# Side-chain requirements for a nanobody against a YCII-related domain protein

The target was a YCII-related domain-containing protein from Bacillales, or possibly one domain of it: MKFVIHFTTGTAWKQGQPHWKQGLVPHREYVREALAKGILIAGGPFMDHTGGLIILEVDSIEEAQEFAENDPAVIDKKFEAAIYPWEPLEGIFN

The starting binder was a 114-residue nanobody (VHH): QVQLVETGGGLVQPGGSLRLSCTASGFDFGFIYMTWYRQAPGKQRELVAVIGPGGSSTNYTDSVRGRFTISRDNTKNMVYLQMNSLKPEDTAVYYCNVDGYDSWGQGTQVTVSS

Folding the sequences together gives this model.
Amino acid sequence: MKFVIHFTTGTAWKQGQPHWKQGLVPHREYVREALAKGILIAGGPFMDHTGGLIILEVDSIEEAQEFAENDPAVIDKKFEAAIYPWEPLEGIFN
Amino acid sequence: QVQLVETGGGLVQPGGSLRLSCTASGFDFGFIYMTWYRQAPGKQRELVAVIGPGGSSTNYTDSVRGRFTISRDNTKNMVYLQMNSLKPEDTAVYYCNVDGYDSWGQGTQVTVSS
Repeated sequence: MKFVIHFTTGTAWKQGQPHWKQGLVPHREYVREALAKGILIAGGPFMDHTGGLIILEVDSIEEAQEFAENDPAVIDKKFEAAIYPWEPLEGIFN
Repeated sequence: QVQLVETGGGLVQPGGSLRLSCTASGFDFGFIYMTWYRQAPGKQRELVAVIGPGGSSTNYTDSVRGRFTISRDNTKNMVYLQMNSLKPEDTAVYYCNVDGYDSWGQGTQVTVSS
């Protein structure tokens, strides 16, 4: 099943500062590990610096929730995560 | 272990060009922002240019916009800074860095002098 994780800025986000000043290297390594495990479908930061998006292929919403809760950026309160079960239209995701 | 290595600096006349290169080990380039900073003697290190993980998102400080171009080759783990129309005020040690990381290479000296 596919799940969208929408990241928005959390309480530890430095307001008015871009992504590269937030200390997100651990988060990006965490997402890279998801690619290596074969569960990351797509993702990246929003160019307006308001957060980002990833798309996971996992078996349940509980797995997607656990993934988000273990993200260093969520643990450090730099991001908040909202999780949406997602059915793509006909295209490159199906 | 993270290592940042800058190369390509030198002495040039005003109006000249240089291309700086950066390698960074210990990161997957396809997932990180890469930056160029510079530091003139007696001044604070300042941001010059930023490039996003995919290579399409770039930002420049106003004083170099239109003259400098940041680019990346993720297959080679390389980041570049093409510097055109160089001015004496561009004289500095240039450093590359990674998104929020507080460790620096030795930098590469750029000197623009007649």

Residues are numbered sequentially along each chain, not by an antibody convention. Every structure and binding effect described here was predicted by computation rather than measured.

The site combined a helical face of the target, bearing R28, V31, R32 and L35, with loop residues H19, W20 and L40 and the strand residue P45. The starting binder met it mainly through CDR1, the first of its antigen-binding loops. Binder D28 lay against target R32, F31 against target V31, R32, L35 and L40, I32 against target R28, and Y33 against target H19, W20, R28 and P45. Binder V50 in CDR2 and D99 in CDR3 also touched target W20. Each step made replacements in the baseline, the best binder up to that point.

## 1. S56L

The first step tried S56L in CDR2, and predicted binding rose sharply. Serine had only grazed target M47, whereas leucine packed against it, plausibly because a larger nonpolar side chain suited the methionine. CDR1 also gained contacts: a salt bridge from D28 to target R32, a backbone hydrogen bond from F31 to target R28, and packing of I32 against target V25. S56L was carried forward.

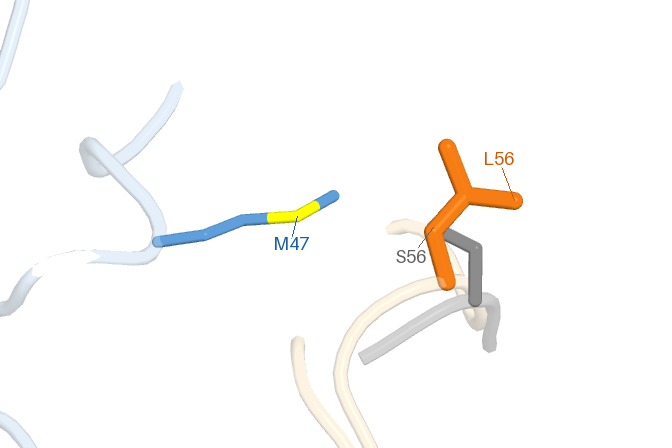
Binder S56L beside target M47, with the old side chain in gray, the new one in orange and the target in blue. These views use one predicted model apiece and draw its polar contacts as dashes; the discussion ignores those that don't recur across predictions.

## 2. L56F and N59M

In the variant with L56F and N59M, both in CDR2, modelled recognition of the target was far poorer than in the baseline. Methionine settled against target W20, which asparagine had scarcely reached. However, phenylalanine made no stable contact where leucine had met target M47, and binder P53 left target P45. These losses may have outweighed the gain. The baseline was retained.

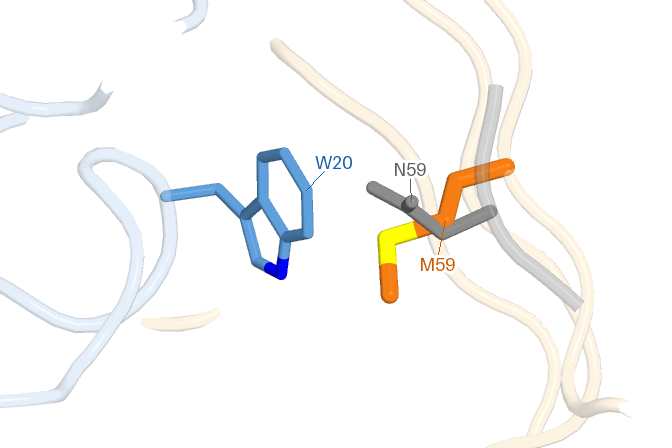
Binder N59M beside target W20.

## 3. Y33D and S57E

After Y33D in CDR1 and S57E in CDR2, computed binding was greatly reduced. Tyrosine had spanned target H19, W20, R28 and P45, and serine had rested on target M47. The variant could not be placed reliably, so its contacts were unknown. Carboxylates are costly to bury against nonpolar groups, which could have counted against either replacement, and neither was kept.

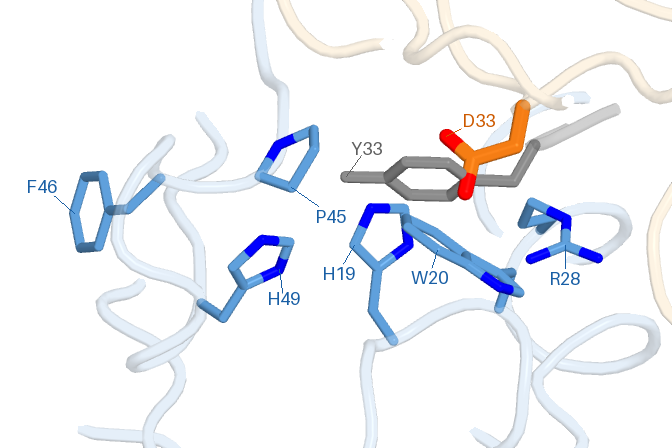
Binder Y33D among target H19, W20, R28 and P45.

## 4. I32L and D99L

After I32L in CDR1 and D99L in CDR3, the binder was predicted to hold the target much more loosely than the baseline did. I32 had contacted target V25 and R28, and D99 target W20. No dependable bound arrangement emerged, leaving it unclear whether the altered branching or the lost charge mattered more. Both replacements were discarded.

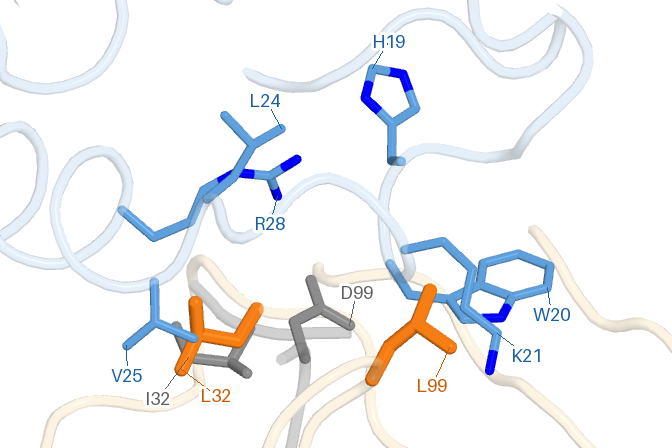
Binder D99L and I32L, overlaid on the earlier pose, near target W20, K21, V25 and R28.

## 5. Y33D

The binder bearing Y33D alone engaged the target far less tightly than the baseline in the model, and again had no reliable placement. This replacement was therefore sufficient for a loss like that in step 3. Although aspartate might in principle have paired with target R28, it probably could not stand in for a broad ring that also reached target H19, W20 and P45. Tyrosine was retained.

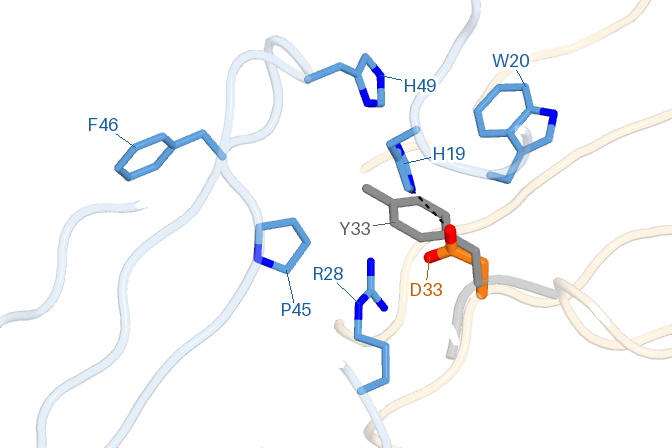
Binder Y33D with target H19, W20, R28, P45, F46 and H49.

## 6. F31Y, V50A and L56Y

Per the model, combining F31Y in CDR1 with V50A and L56Y in CDR2 probably lowered affinity. Binder Y31 preserved most of the phenylalanine's contacts but lost target L35, perhaps because its hydroxyl fitted poorly in that nonpolar patch. A50 still touched target W20, now joined by binder N59, and Y56 still met target M47. The decline could not be assigned to any one replacement, and the baseline stood.

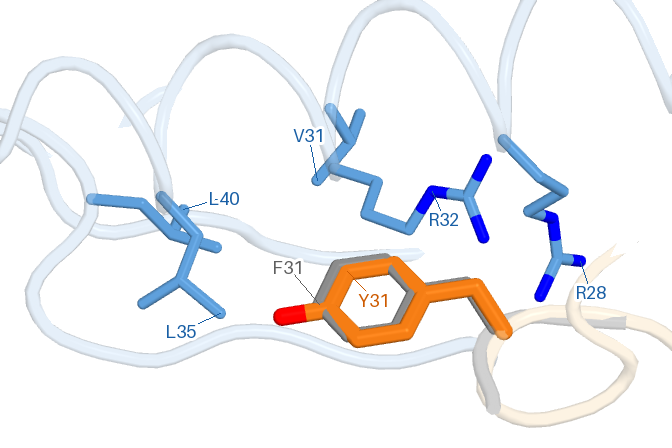
Binder F31Y among target R28, V31, R32, L35 and L40.

## 7. F27Y and D99K

This step tried F27Y in CDR1 with D99K in CDR3, and predicted binding dropped steeply. F27 had lain against target V25 and D99 against target W20, but the variant's position was uncertain. Reversing the charge near target K21 and R28 was a plausible cause, although the added hydroxyl was not tested separately. Neither replacement was adopted.

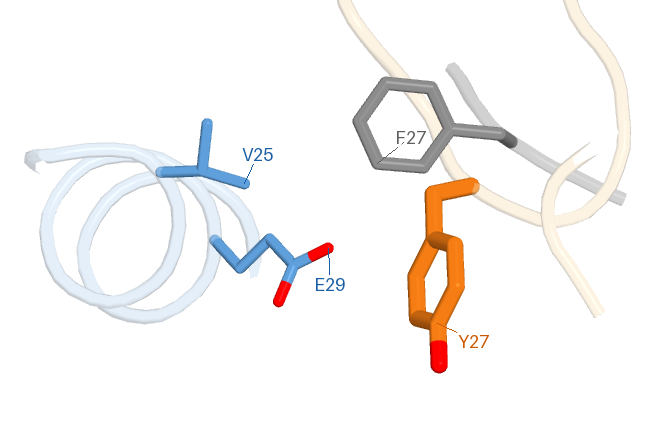
Binder F27Y, overlaid on the earlier pose, near target V25 and E29.

## 8. Y33V and S57G

In the Y33V and S57G variant, computed recognition was much poorer than in the baseline, and no trustworthy complex was obtained. Valine, though nonpolar, probably lacked the reach to span target H19, W20, R28 and P45. Glycine also removed the side chain beside target M47 and may have loosened CDR2. The baseline was unchanged.

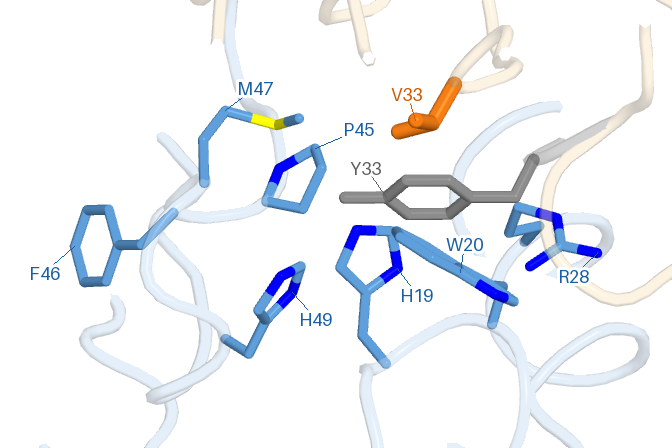
Binder Y33V among target H19, W20, R28 and P45.

## 9. F31W, Y33D and P53L

Following F31W and Y33D in CDR1 and P53L in CDR2, expected binding was severely reduced. The replacements altered the ring against the target helix, the ring beside target W20 and the proline on target P45, and the resulting contacts could not be established. Since Y33D alone had caused a large loss, this rejected variant said little about the other two replacements.

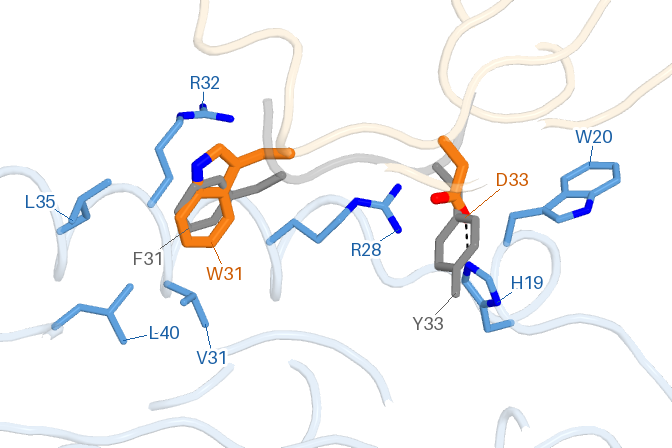
Binder F31W and Y33D with target H19, W20, R28, V31, R32, L35 and L40.

## 10. I32Q and Y101F

After I32Q in CDR1 and Y101F in CDR3, the binder was predicted to hold the target more tightly than the baseline did. Glutamine preserved the packing against target V25 and R28 and added a hydrogen bond to that arginine. Binder F101, like the tyrosine before it, touched target V25. An amide on a flexible stem may have suited this partly polar surface, though neither replacement was isolated.

The gain came despite several losses. Binder D28 gave up its salt bridge to target R32 and approached the like charge of target E29, F31 lost its backbone hydrogen bond, and D99 left target W20. Both replacements entered the baseline.

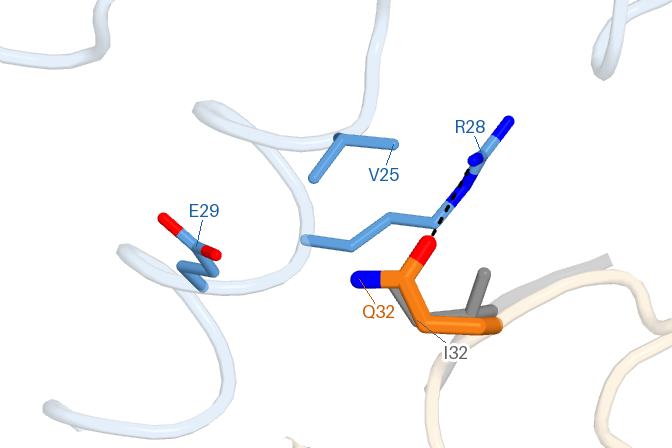
Binder I32Q beside target V25, R28 and E29.

## 11. F31E

The binder bearing F31E was predicted to engage the target far less tightly than the new baseline. Phenylalanine had covered target V31, R32, L35 and L40, whereas the glutamate variant could not be positioned with confidence. Any attraction to target R32 apparently failed to compensate for exchanging a ring for a charge among aliphatic side chains. Phenylalanine was kept.

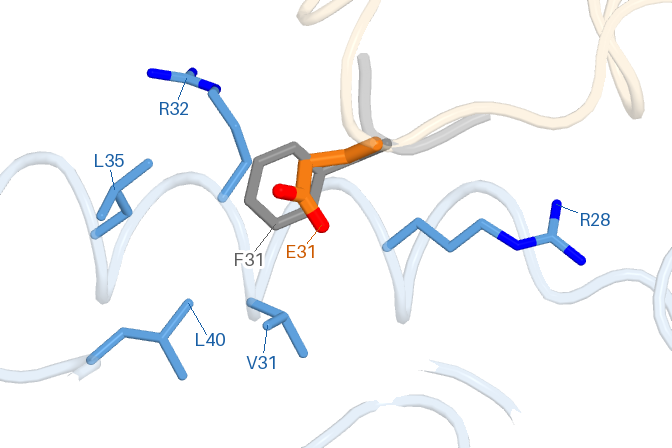
Binder F31E, overlaid on the earlier pose, among target V31, R32, L35 and L40.

## 12. F31Y, S57K and D99L

Per the model, F31Y, S57K and D99L together probably lowered affinity by a wide margin. In this baseline, binder D99 formed a salt bridge with target K21, which leucine could not supply. The other replacements brought a hydroxyl to the position facing target L35 and a charge to that facing target M47. Without a credible bound structure, these possible costs could not be told apart. None was carried forward.

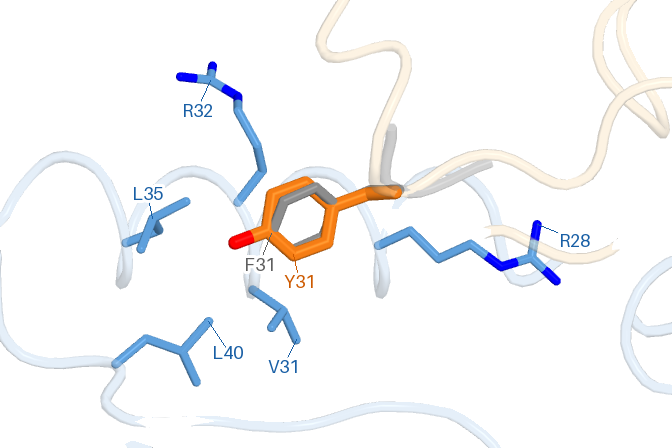
Binder F31Y, overlaid on the earlier pose, among target V31, R32, L35 and L40.

## 13. Q32W and L56I

When Q32W and L56I were tried, modelled binding fell sharply. Tryptophan contacted target V25, R28 and E29 but lacked the glutamine's hydrogen bond, while isoleucine stayed on target M47. Binder D28 moved from target E29 back into a salt bridge with target R32, D99 lost its bridge to target K21, and binder N59 took over from L47 against target W20. The missing hydrogen bond may have contributed, but these mixed changes did not explain so large a loss. The baseline stood.

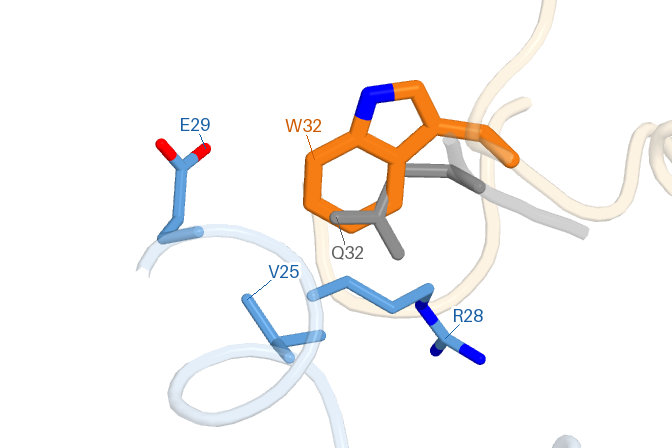
Binder Q32W beside target V25, R28 and E29.

## 14. Q32G, Y33F and G52I

In the variant with Q32G, Y33F and G52I, predicted recognition was far poorer than in the baseline, with no reliable placement. Glycine removed the amide bonded to target R28, and phenylalanine removed the hydroxyl from the ring beside target H19. Isoleucine added bulk at a CDR2 position that had made no lasting target contact. Any of these could have been responsible, and all were dropped.

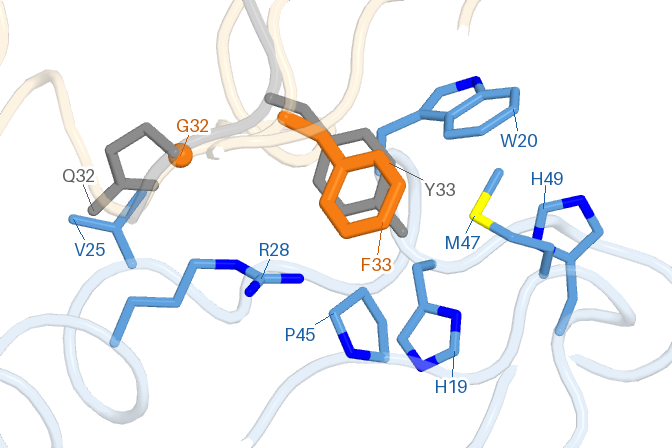
Binder Y33F and Q32G with target H19, W20, V25, R28 and P45.

## 15. D28K

After D28K in CDR1, computed binding was greatly reduced. Aspartate had lain against target E29 and R32, so a positive charge might have seemed a remedy for repulsion by the glutamate. Instead, the variant had no well-defined bound position. Lysine may have exchanged that repulsion for another, from target R28 and R32. The replacement was rejected.

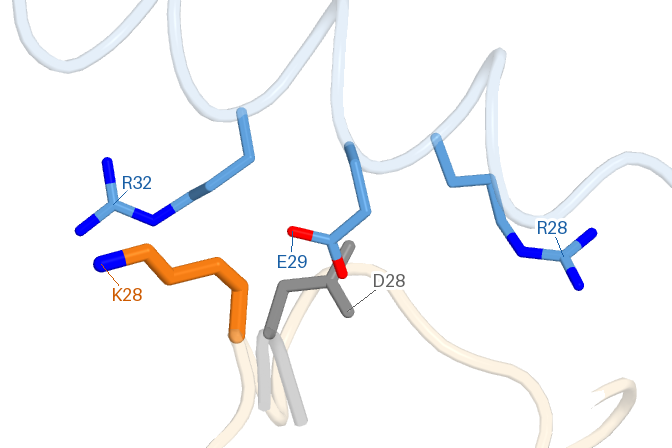
Binder D28K beside target R28, E29 and R32.

## 16. D28N and S57F

With D28N and S57F, the binder was expected to hold the target much more loosely than the baseline did. Asparagine hydrogen-bonded to target E29 and stayed against target R32, while phenylalanine reached beyond target M47 to W20 and H49. However, binder F31 lost target L40, P53 lost target P45 and L56 lost target M47. The new ring may have displaced its neighbours, although its effect was not isolated. Neither replacement was kept.

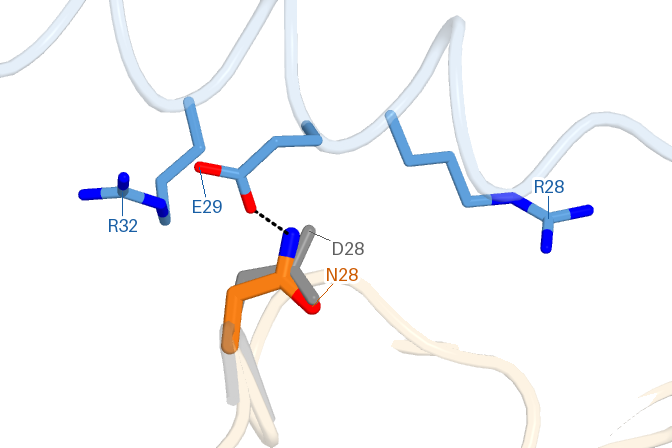
Binder D28N beside target R28, E29 and R32.

## 17. F27Y, D28Y and V98W

The binder bearing F27Y and D28Y in CDR1 and V98W in CDR3 was predicted to engage the target more tightly than the baseline. F27 had lacked a stable contact in this baseline, whereas Y27 lay against target E29 and hydrogen-bonded to it. Y28 only brushed target R32 but removed the negative charge near target E29. W98, like valine, scarcely reached target V25.

Elsewhere, binder Y33 gained a hydrogen bond to target H19, and binder N59 and D99 met target W20 as binder L47 left it. The salt bridge from D99 to target K21 and the packing of F101 on target V25 were lost. A better match to target E29 plausibly helped, but no single replacement could be credited, and F27Y had accompanied a large loss when paired with D99K. All three entered the baseline.

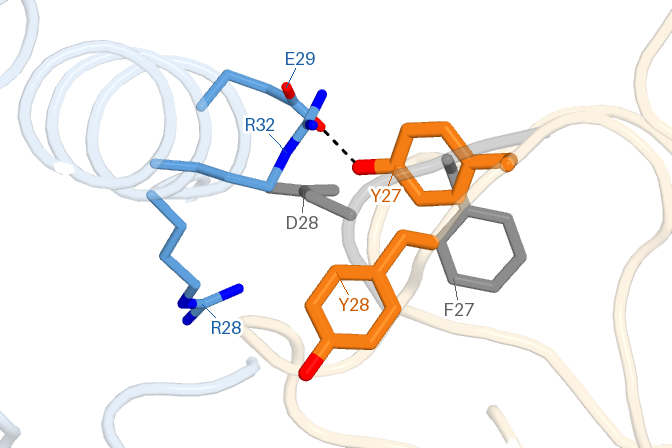
Binder D28Y and F27Y beside target R28, E29 and R32.

## 18. V50W

Per the model, V50W in CDR2 probably lowered affinity severely. Tryptophan touched target W20 as valine had, and binder L47 regained that contact. However, binder N59 lost it, Q32 no longer packed against target R28, and Y33 lost its hydrogen bond to target H19. The larger side chain seemingly pushed the surrounding interface out of register, and valine was retained.

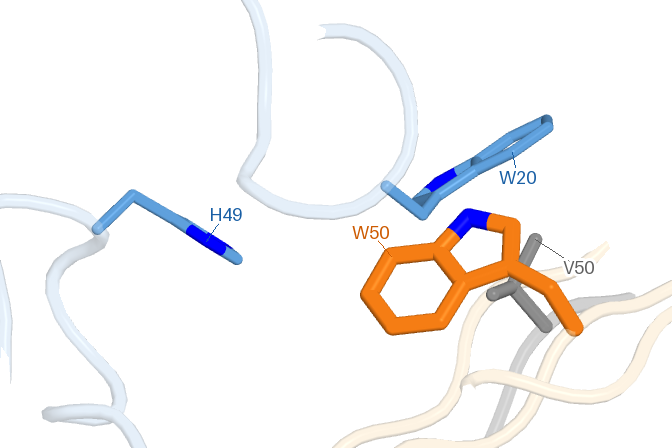
Binder V50W beside target W20 and H49.

## The final design and the target's preferences

The best design arose in step 17. It carried F27Y, D28Y, I32Q, S56L, V98W and Y101F, and its predicted binding was far better than that of the start, with a confidently modelled interface.

Its sequence was: QVQLVETGGGLVQPGGSLRLSCTASGYYFGFQYMTWYRQAPGKQRELVAVIGPGGLSTNYTDSVRGRFTISRDNTKNMVYLQMNSLKPEDTAVYYCNWDGFDSWGQGTQVTVSS

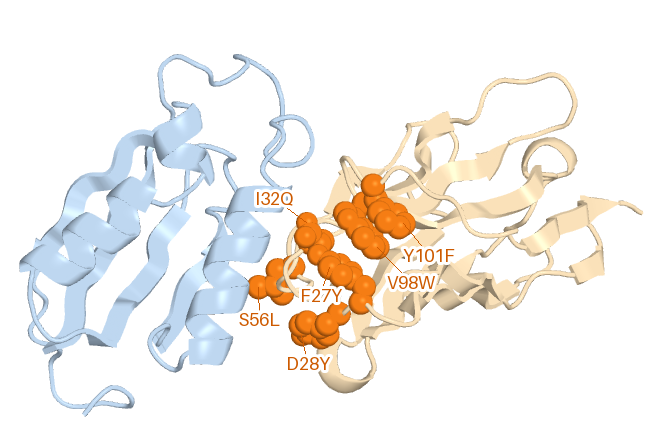
The final complex, with the target in pale blue, the binder in pale orange and side chains differing from the start as orange spheres.

The predictions favored an interface built on aromatic residues in binder CDR1: F31 on the patch formed by target V31, R32, L35 and L40, and Y33 across target H19, W20, R28 and P45. Along the charged face of the helix, they favored neutral side chains that could both pack and hydrogen-bond, namely binder Q32 at target R28 and Y27 at target E29, although each was gained only in combination.

In CDR2, leucine at position 56 against target M47 was the only improvement traced to a single replacement. Around it, the favored design kept modest side chains, with binder V50 and N59 on target W20, P53 on target P45 and S57 on target M47. It also kept the acidic D99 in CDR3, which in the final complex touched target W20 and formed a salt bridge with target R28.

The predictions most clearly disfavored acidic residues at binder positions 31 and 33, lysine at 28 and tryptophan at 50. Aromatic residues at 32, 56 or 57, and the removal of D99, appeared only in unfavorable combinations. New local contacts were a poor guide on their own, since several variants gained them while losing established ones and declined in predicted binding.